# Nanobody edits against a HEPN domain-containing protein

The target, a HEPN domain-containing protein from Synechococcales: MRPIATACCSMANPEATRLLRIARRDLKMARRLLDPDVEEPSWGWAAQQCLEKTLKAWLHSRGVQPPATHDIARLLLLLQKAGVDITELKPLRAFSTFAVQCRYDDDPGELGLDRAAWCNRAEALIEQVEIQIV

The starting nanobody (VHH): ELQLVESGGGLVQAGGSLTVSCAASGDTISNYLLGWSRQAPGKERELVAEILRRGRAYYADTVKGRFTISRDNAKNTLYLQMNSLKPEDTAMYYCAAIHNLGTFNGFTHWGQGTQVTVSG

Modelled complex:
Amino acid sequence: MRPIATACCSMANPEATRLLRIARRDLKMARRLLDPDVEEPSWGWAAQQCLEKTLKAWLHSRGVQPPATHDIARLLLLLQKAGVDITELKPLRAFSTFAVQCRYDDDPGELGLDRAAWCNRAEALIEQVEIQIV
Amino acid sequence: ELQLVESGGGLVQAGGSLTVSCAASGDTISNYLLGWSRQAPGKERELVAEILRRGRAYYADTVKGRFTISRDNAKNTLYLQMNSLKPEDTAMYYCAAIHNLGTFNGFTHWGQGTQVTVSG
Repeated sequence: MRPIATACCSMANPEATRLLRIARRDLKMARRLLDPDVEEPSWGWAAQQCLEKTLKAWLHSRGVQPPATHDIARLLLLLQKAGVDITELKPLRAFSTFAVQCRYDDDPGELGLDRAAWCNRAEALIEQVEIQIV
Repeated sequence: ELQLVESGGGLVQAGGSLTVSCAASGDTISNYLLGWSRQAPGKERELVAEILRRGRAYYADTVKGRFTISRDNAKNTLYLQMNSLKPEDTAMYYCAAIHNLGTFNGFTHWGQGTQVTVSG
């Protein structure tokens, strides 16, 4: 059923809606990689993709065109300029080490992340952004 | 400042059930990610369950199907219903909270804990 009621935020944010849908797909992938036999960078890449798209959706909801970047820190600075308090988001910068352009290193050392907890936090972020575009 | 106080711990026989509660004060829990963690003697603290703002819950594999986390925003209270308890569930149980986001390696608000001891 598709009511014709006008919801001004949903009409204004079709790209944010699309990105959040993709972010949820990336989150589903990250949750499938919780097995500790999966190398942390493999899980981390899926989690980074989820977070990147979520932050870009947030920028779109604020009328900001996100740049073509994988750099979480840069996306956070743009959100800050758009009036978002990023104090509690700054830990997301750790995911820059998982972006494809960062590096492939046979023995880089692991960050030791609690993957399940991070997936839950990523979902909470998606929920927060979804509320803002409705 | 959000403050968390656990209650309801105690001694229970293996196979039994127990509900622990976490009363919050100083702020409402409605905007927090909430969870229960536990620490057995000589072990690291481990996440047992989390509940998101919209009510979706996640569980450690060791408790999935036996434990249920719930929140009552009107009573400002978090619950953990524990069924089919085993001796390895013996631990200090901590209520924990964080705003929807924050440091991703931990909660920022913790209670003092309530002891659950499973005998037999």

The site is largely helical. The binder's CDR2 loop meets a polar patch that includes target Arg31, Asn120, Glu123 and Glu127, while CDR3 reaches the hydrophobic Leu89, Leu92, Trp118 and Leu125. All three CDRs touch target Arg121.

Numbering runs sequentially along each chain and follows no antibody scheme. The structures, and each verdict on whether an edit helps, harms or maintains binding, come from computation rather than measurement. Each variant is built on and compared with the running best, initially the starting nanobody.

## Tyrosine 58 to leucine

What follows from changing CDR2 tyrosine 58 to leucine? The edit is predicted to destabilize the complex and is dropped. Tyr58 hydrogen-bonds to target Arg31 and Glu123 and lies against both, as well as Asn120. The variant cannot be placed reliably, but leucine's lack of a ring and hydroxyl may explain the loss.

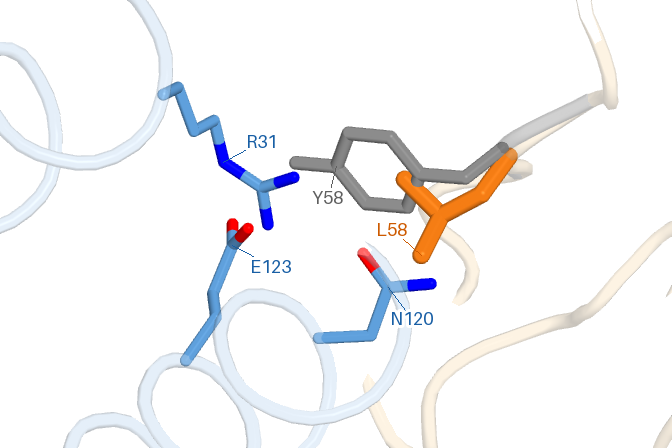
Tyrosine 58 (gray) to leucine (orange), overlaid on the earlier pose, with target Arg31, Asn120 and Glu123 in blue. Each close-up shows one of several predicted models, with close polar atoms joined by dashes; the text counts only contacts that most of the models share.

## Threonine 103 to glycine

How does changing CDR3 threonine 103 to glycine fare? It is predicted to stabilize the complex, and this variant becomes the running best. Thr103 only grazes target Pro91 and Arg121, whereas the glycine backbone hydrogen-bonds to Arg121. Glycine's flexibility may permit that bond, apparently outweighing a lost contact between binder Leu33 and target Ala124.

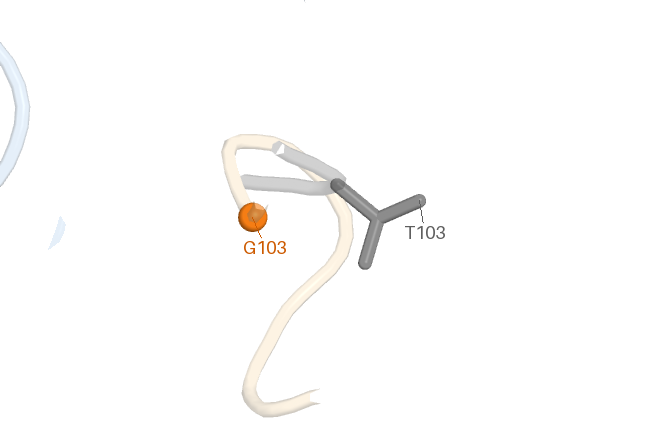
Threonine 103 to glycine, with the old binder overlaid on the new pose and no target residue near enough to draw.

## Phenylalanine 104 to serine

What comes of changing CDR3 phenylalanine 104 to serine? Strong destabilization is predicted, so Phe104 stays. Its ring nestles against target Leu92, Trp118, Arg121 and Ala122. No dependable arrangement emerges for the variant, but small, polar serine presumably cannot cover this largely hydrophobic surface.

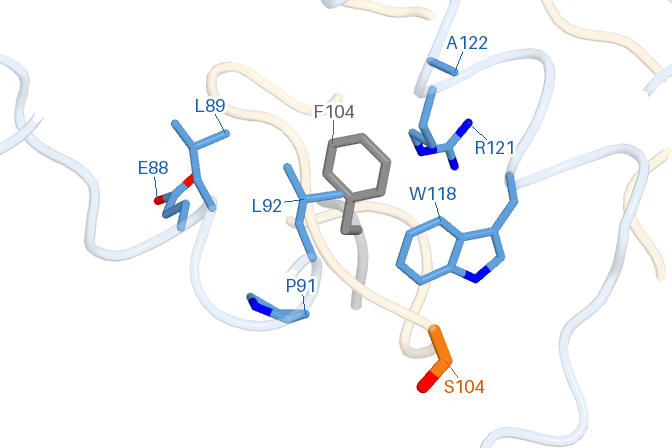
Phenylalanine 104 to serine on the earlier pose, with target Leu92, Trp118, Arg121 and Ala122.

## Leucine 33 to arginine

And changing CDR1 leucine 33 to arginine? This is predicted to destabilize the complex greatly and is set aside. Leu33 rests against target Arg121. The variant's geometry is uncertain, though a longer, positive side chain could both crowd and repel that arginine.

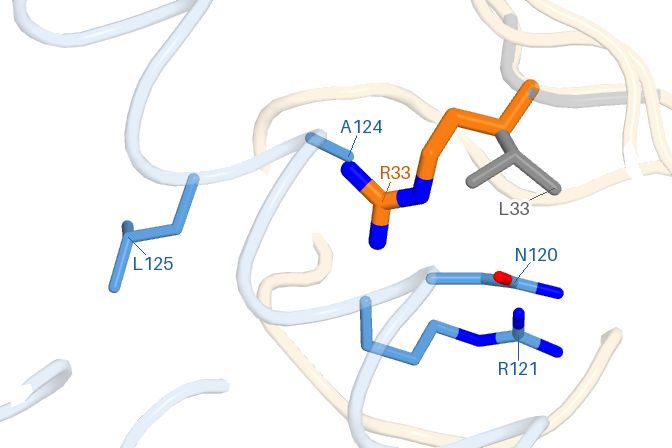
Leucine 33 to arginine on the earlier pose, with target Asn120, Arg121, Ala124 and Leu125.

## Leucine 101 to histidine

What does changing CDR3 leucine 101 to histidine do? Predicted stability is about the same, and the running best stands. There, Leu101 now lies against target Trp58 and Gln128, with a backbone hydrogen bond to Gln128. Histidine preserves these contacts, suggesting that they do not require leucine.

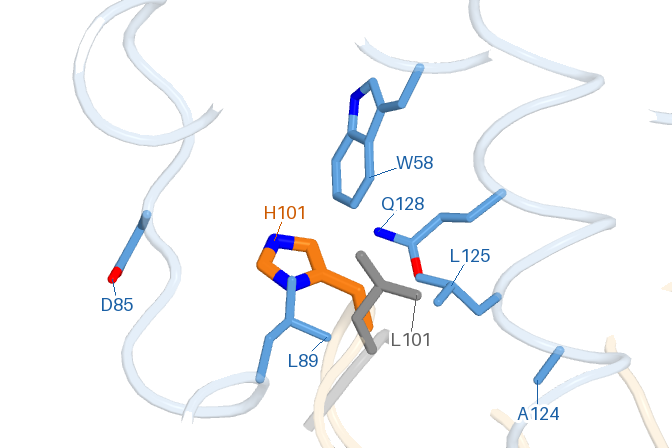
Leucine 101 to histidine, with target Trp58, Leu89, Leu125 and Gln128.

## Tyrosine 58 to tryptophan

How does the complex respond to changing binder tyrosine 58 to tryptophan? The prediction is destabilization, so tyrosine remains. The larger ring contacts target Ala116 and Asn120 but gives up the hydrogen bonds to Arg31 and Glu123. Binder Leu101 also leaves target Trp58, and a new hydrogen bond from binder Asn100 to target Gln128 seems insufficient compensation.

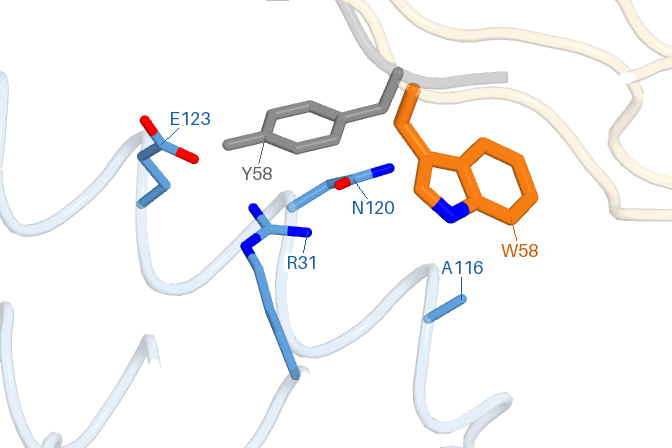
Tyrosine 58 to tryptophan, with target Arg31, Ala116, Asn120 and Glu123.

## Asparagine 105 to serine

What is the effect of changing CDR3 asparagine 105 to serine? The complex is predicted to be about as stable, and the edit is not kept. Asn105 merely brushes target Pro91, while serine hydrogen-bonds to the backbone of target Glu88 and, through its own backbone, to Arg121. Binder Asn100 gains packing and a hydrogen bond with target Gln128, but binder Tyr58 loses its packing against target Glu123. These changes may offset one another.

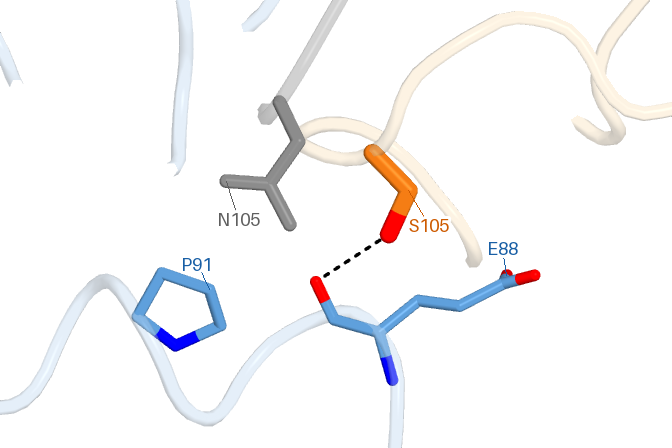
Asparagine 105 to serine, with target Glu88 and Pro91.

## Leucine 101 to isoleucine

Where does changing binder leucine 101 to isoleucine lead? It leaves predicted stability roughly unchanged, so leucine is retained. Isoleucine still touches target Gln128, trades Trp58 for Leu89 and lacks the backbone hydrogen bond. As with histidine, the exact side chain appears to matter little.

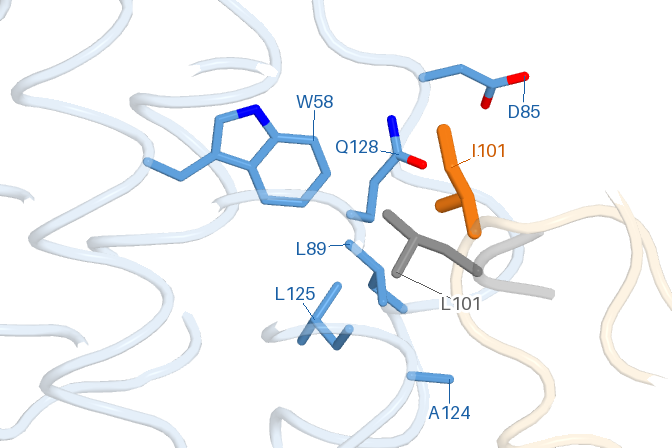
Leucine 101 to isoleucine, with target Trp58, Leu89 and Gln128.

## Phenylalanine 104 to isoleucine

What about changing binder phenylalanine 104 to isoleucine? The edit is predicted to destabilize the complex and is discarded. Isoleucine meets target Pro91, Leu113 and Trp118, with a backbone hydrogen bond to Trp118, but loses Leu92, Arg121 and Ala122. Hydrophobicity alone seems not to replace the ring's shape.

Elsewhere, binder Leu101 shifts from target Trp58 and Gln128 to Arg121. Binder Asn100 gains a hydrogen bond to target Gln128, and binder Tyr58 stops packing against target Glu123.

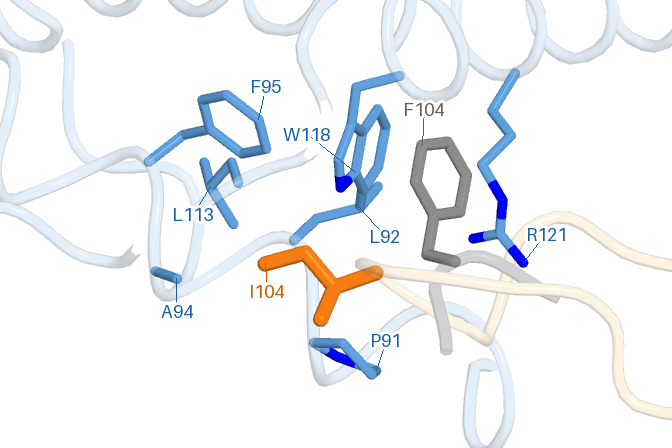
Phenylalanine 104 to isoleucine, with target Pro91, Leu92, Leu113, Trp118 and Arg121.

## Glycine 103 to aspartate

What happens on changing binder glycine 103 to aspartate? A less stable complex is predicted, so glycine stays. The variant's binding mode is unresolved. Aspartate might restrict the backbone that bonds to target Arg121, or bring negative charge too near target Glu88.

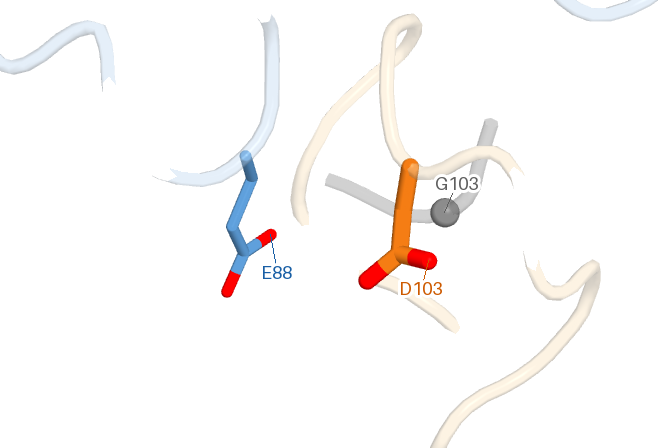
Glycine 103 to aspartate on the earlier pose, with target Glu88.

## Leucine 52 to tyrosine

How does changing CDR2 leucine 52 to tyrosine turn out? It is predicted to destabilize the complex severely and goes no further. Leu52 sits against target Glu123 and Glu127, one helical turn apart. The variant has no trustworthy placement, but its ring may be too bulky for that space.

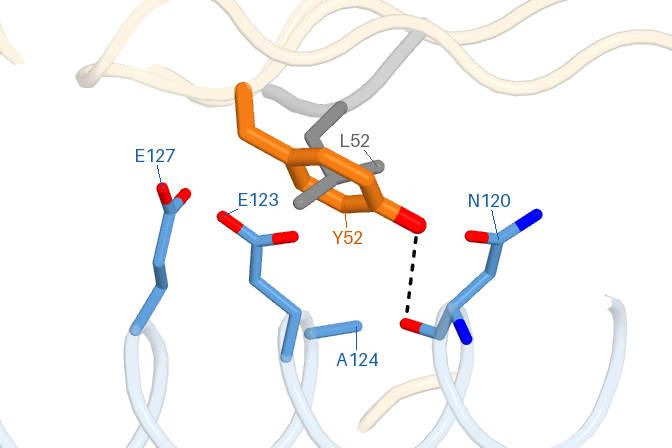
Leucine 52 to tyrosine, with target Asn120, Glu123, Ala124 and Glu127.

## Tyrosine 58 to glutamine

What results from changing binder tyrosine 58 to glutamine? The predicted destabilization is large, and Tyr58 is kept. Glutamine could in principle hydrogen-bond to target Arg31 and Glu123, but its contacts cannot be assigned with confidence. Together with leucine and tryptophan, it suggests that this spot needs tyrosine's combination of a flat ring and a well-placed hydroxyl.

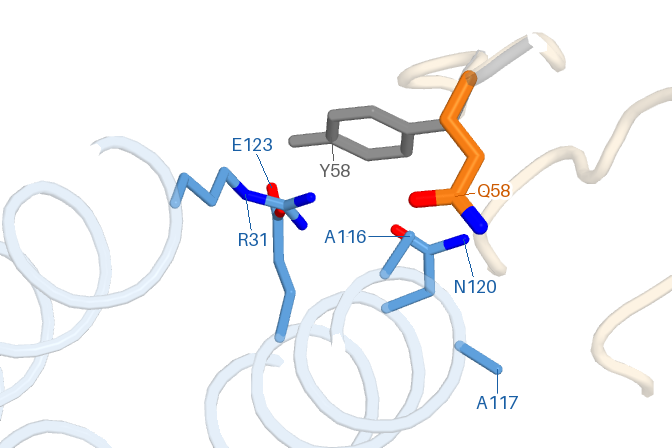
Tyrosine 58 to glutamine on the earlier pose, with target Arg31, Asn120 and Glu123.

## Arginine 53 to proline

What does changing CDR2 arginine 53 to proline bring? Stabilization is predicted, and the edit joins Gly103 in the running best. Arg53 leans on target Gln128, whereas proline only skims Ala124 and Glu127. However, binder Arg54 gains a backbone hydrogen bond to target Glu127 and binder Leu33 reaches target Asn120, although binder Leu101 leaves target Trp58. Proline's rigid backbone may help by positioning other residues.

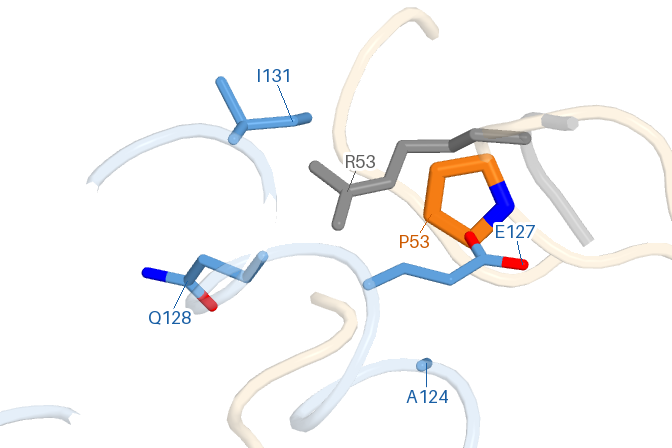
Arginine 53 to proline, with target Ala124, Glu127, Gln128 and Ile131.

## Asparagine 100 to valine

How does changing CDR3 asparagine 100 to valine compare? The edit is predicted to stabilize the complex and is carried forward. Asn100 hardly reaches target Ala124, Leu125 and Gln128. Valine settles against Ala124 and Gln128, while binder Leu101 loses its packing on the latter. A compact nonpolar side chain probably suits alanine's methyl group and glutamine's carbon stem.

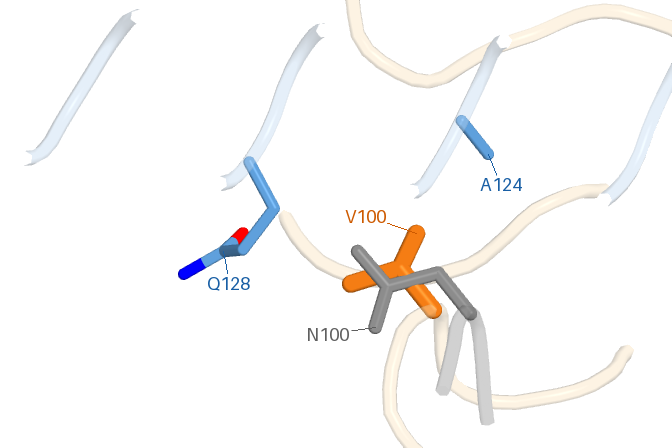
Asparagine 100 to valine, with target Ala124 and Gln128.

## Leucine 52 to tryptophan

And changing binder leucine 52 to tryptophan? This is predicted to destabilize the complex sharply, so leucine remains. Leu52 now fits against target Glu123, Ala124 and Glu127. The variant yields no convincing pose, but as with tyrosine, crowding by a large ring is a plausible cause.

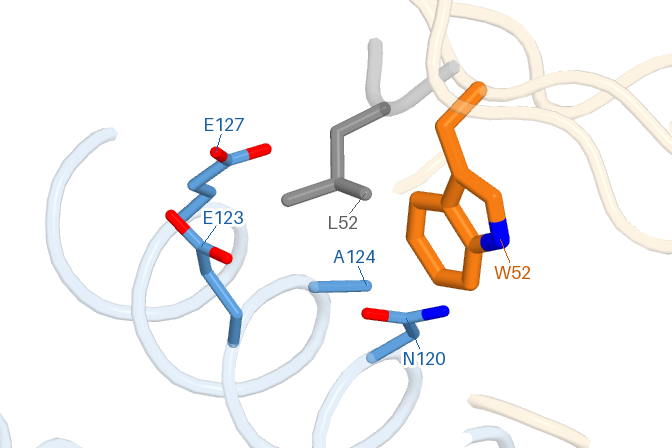
Leucine 52 to tryptophan, with target Asn120, Glu123, Ala124 and Glu127.

## The resulting design

The best design overall combines threonine 103 to glycine, arginine 53 to proline and asparagine 100 to valine. Its complex is predicted to be far more stable than the starting one, and its interface is modelled with moderate confidence.

Its sequence: ELQLVESGGGLVQAGGSLTVSCAASGDTISNYLLGWSRQAPGKERELVAEILPRGRAYYADTVKGRFTISRDNAKNTLYLQMNSLKPEDTAMYYCAAIHVLGGFNGFTHWGQGTQVTVSG

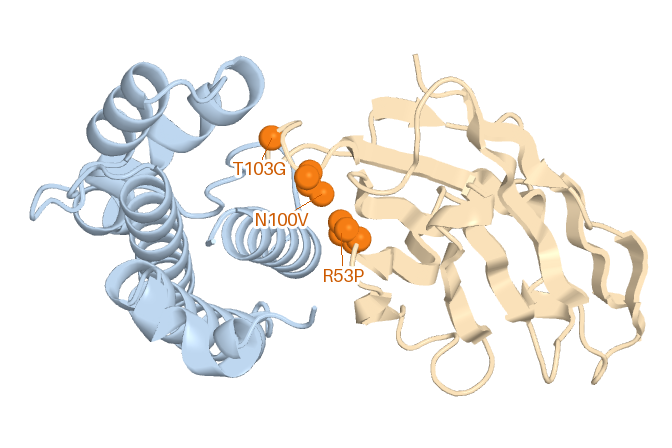
The whole final complex, with the target pale blue, the binder pale orange and the edited positions 53, 100 and 103 as orange spheres.

## What this target wants from a binder

The predictions favor two aromatic anchors on the binder: Phe104 on the hydrophobic patch around target Leu92 and Trp118, and Tyr58 bonding to target Arg31 and Glu123. They also favor modest nonpolar side chains, Leu33, Leu52 and Val100, along the target helix from Asn120 to Gln128. Binder Pro53 and Gly103 appear to contribute through loop shape, while positions 101 and 105 tolerate the substitutions tried.

In the model, binder Glu50, Arg54 and Arg56 form salt bridges with target Arg121, Glu130 and Glu123, respectively, though no variant tests their importance.

The predictions disfavor large rings at binder position 52, arginine at 33, aspartate at 103 and every replacement tried for Tyr58 or Phe104.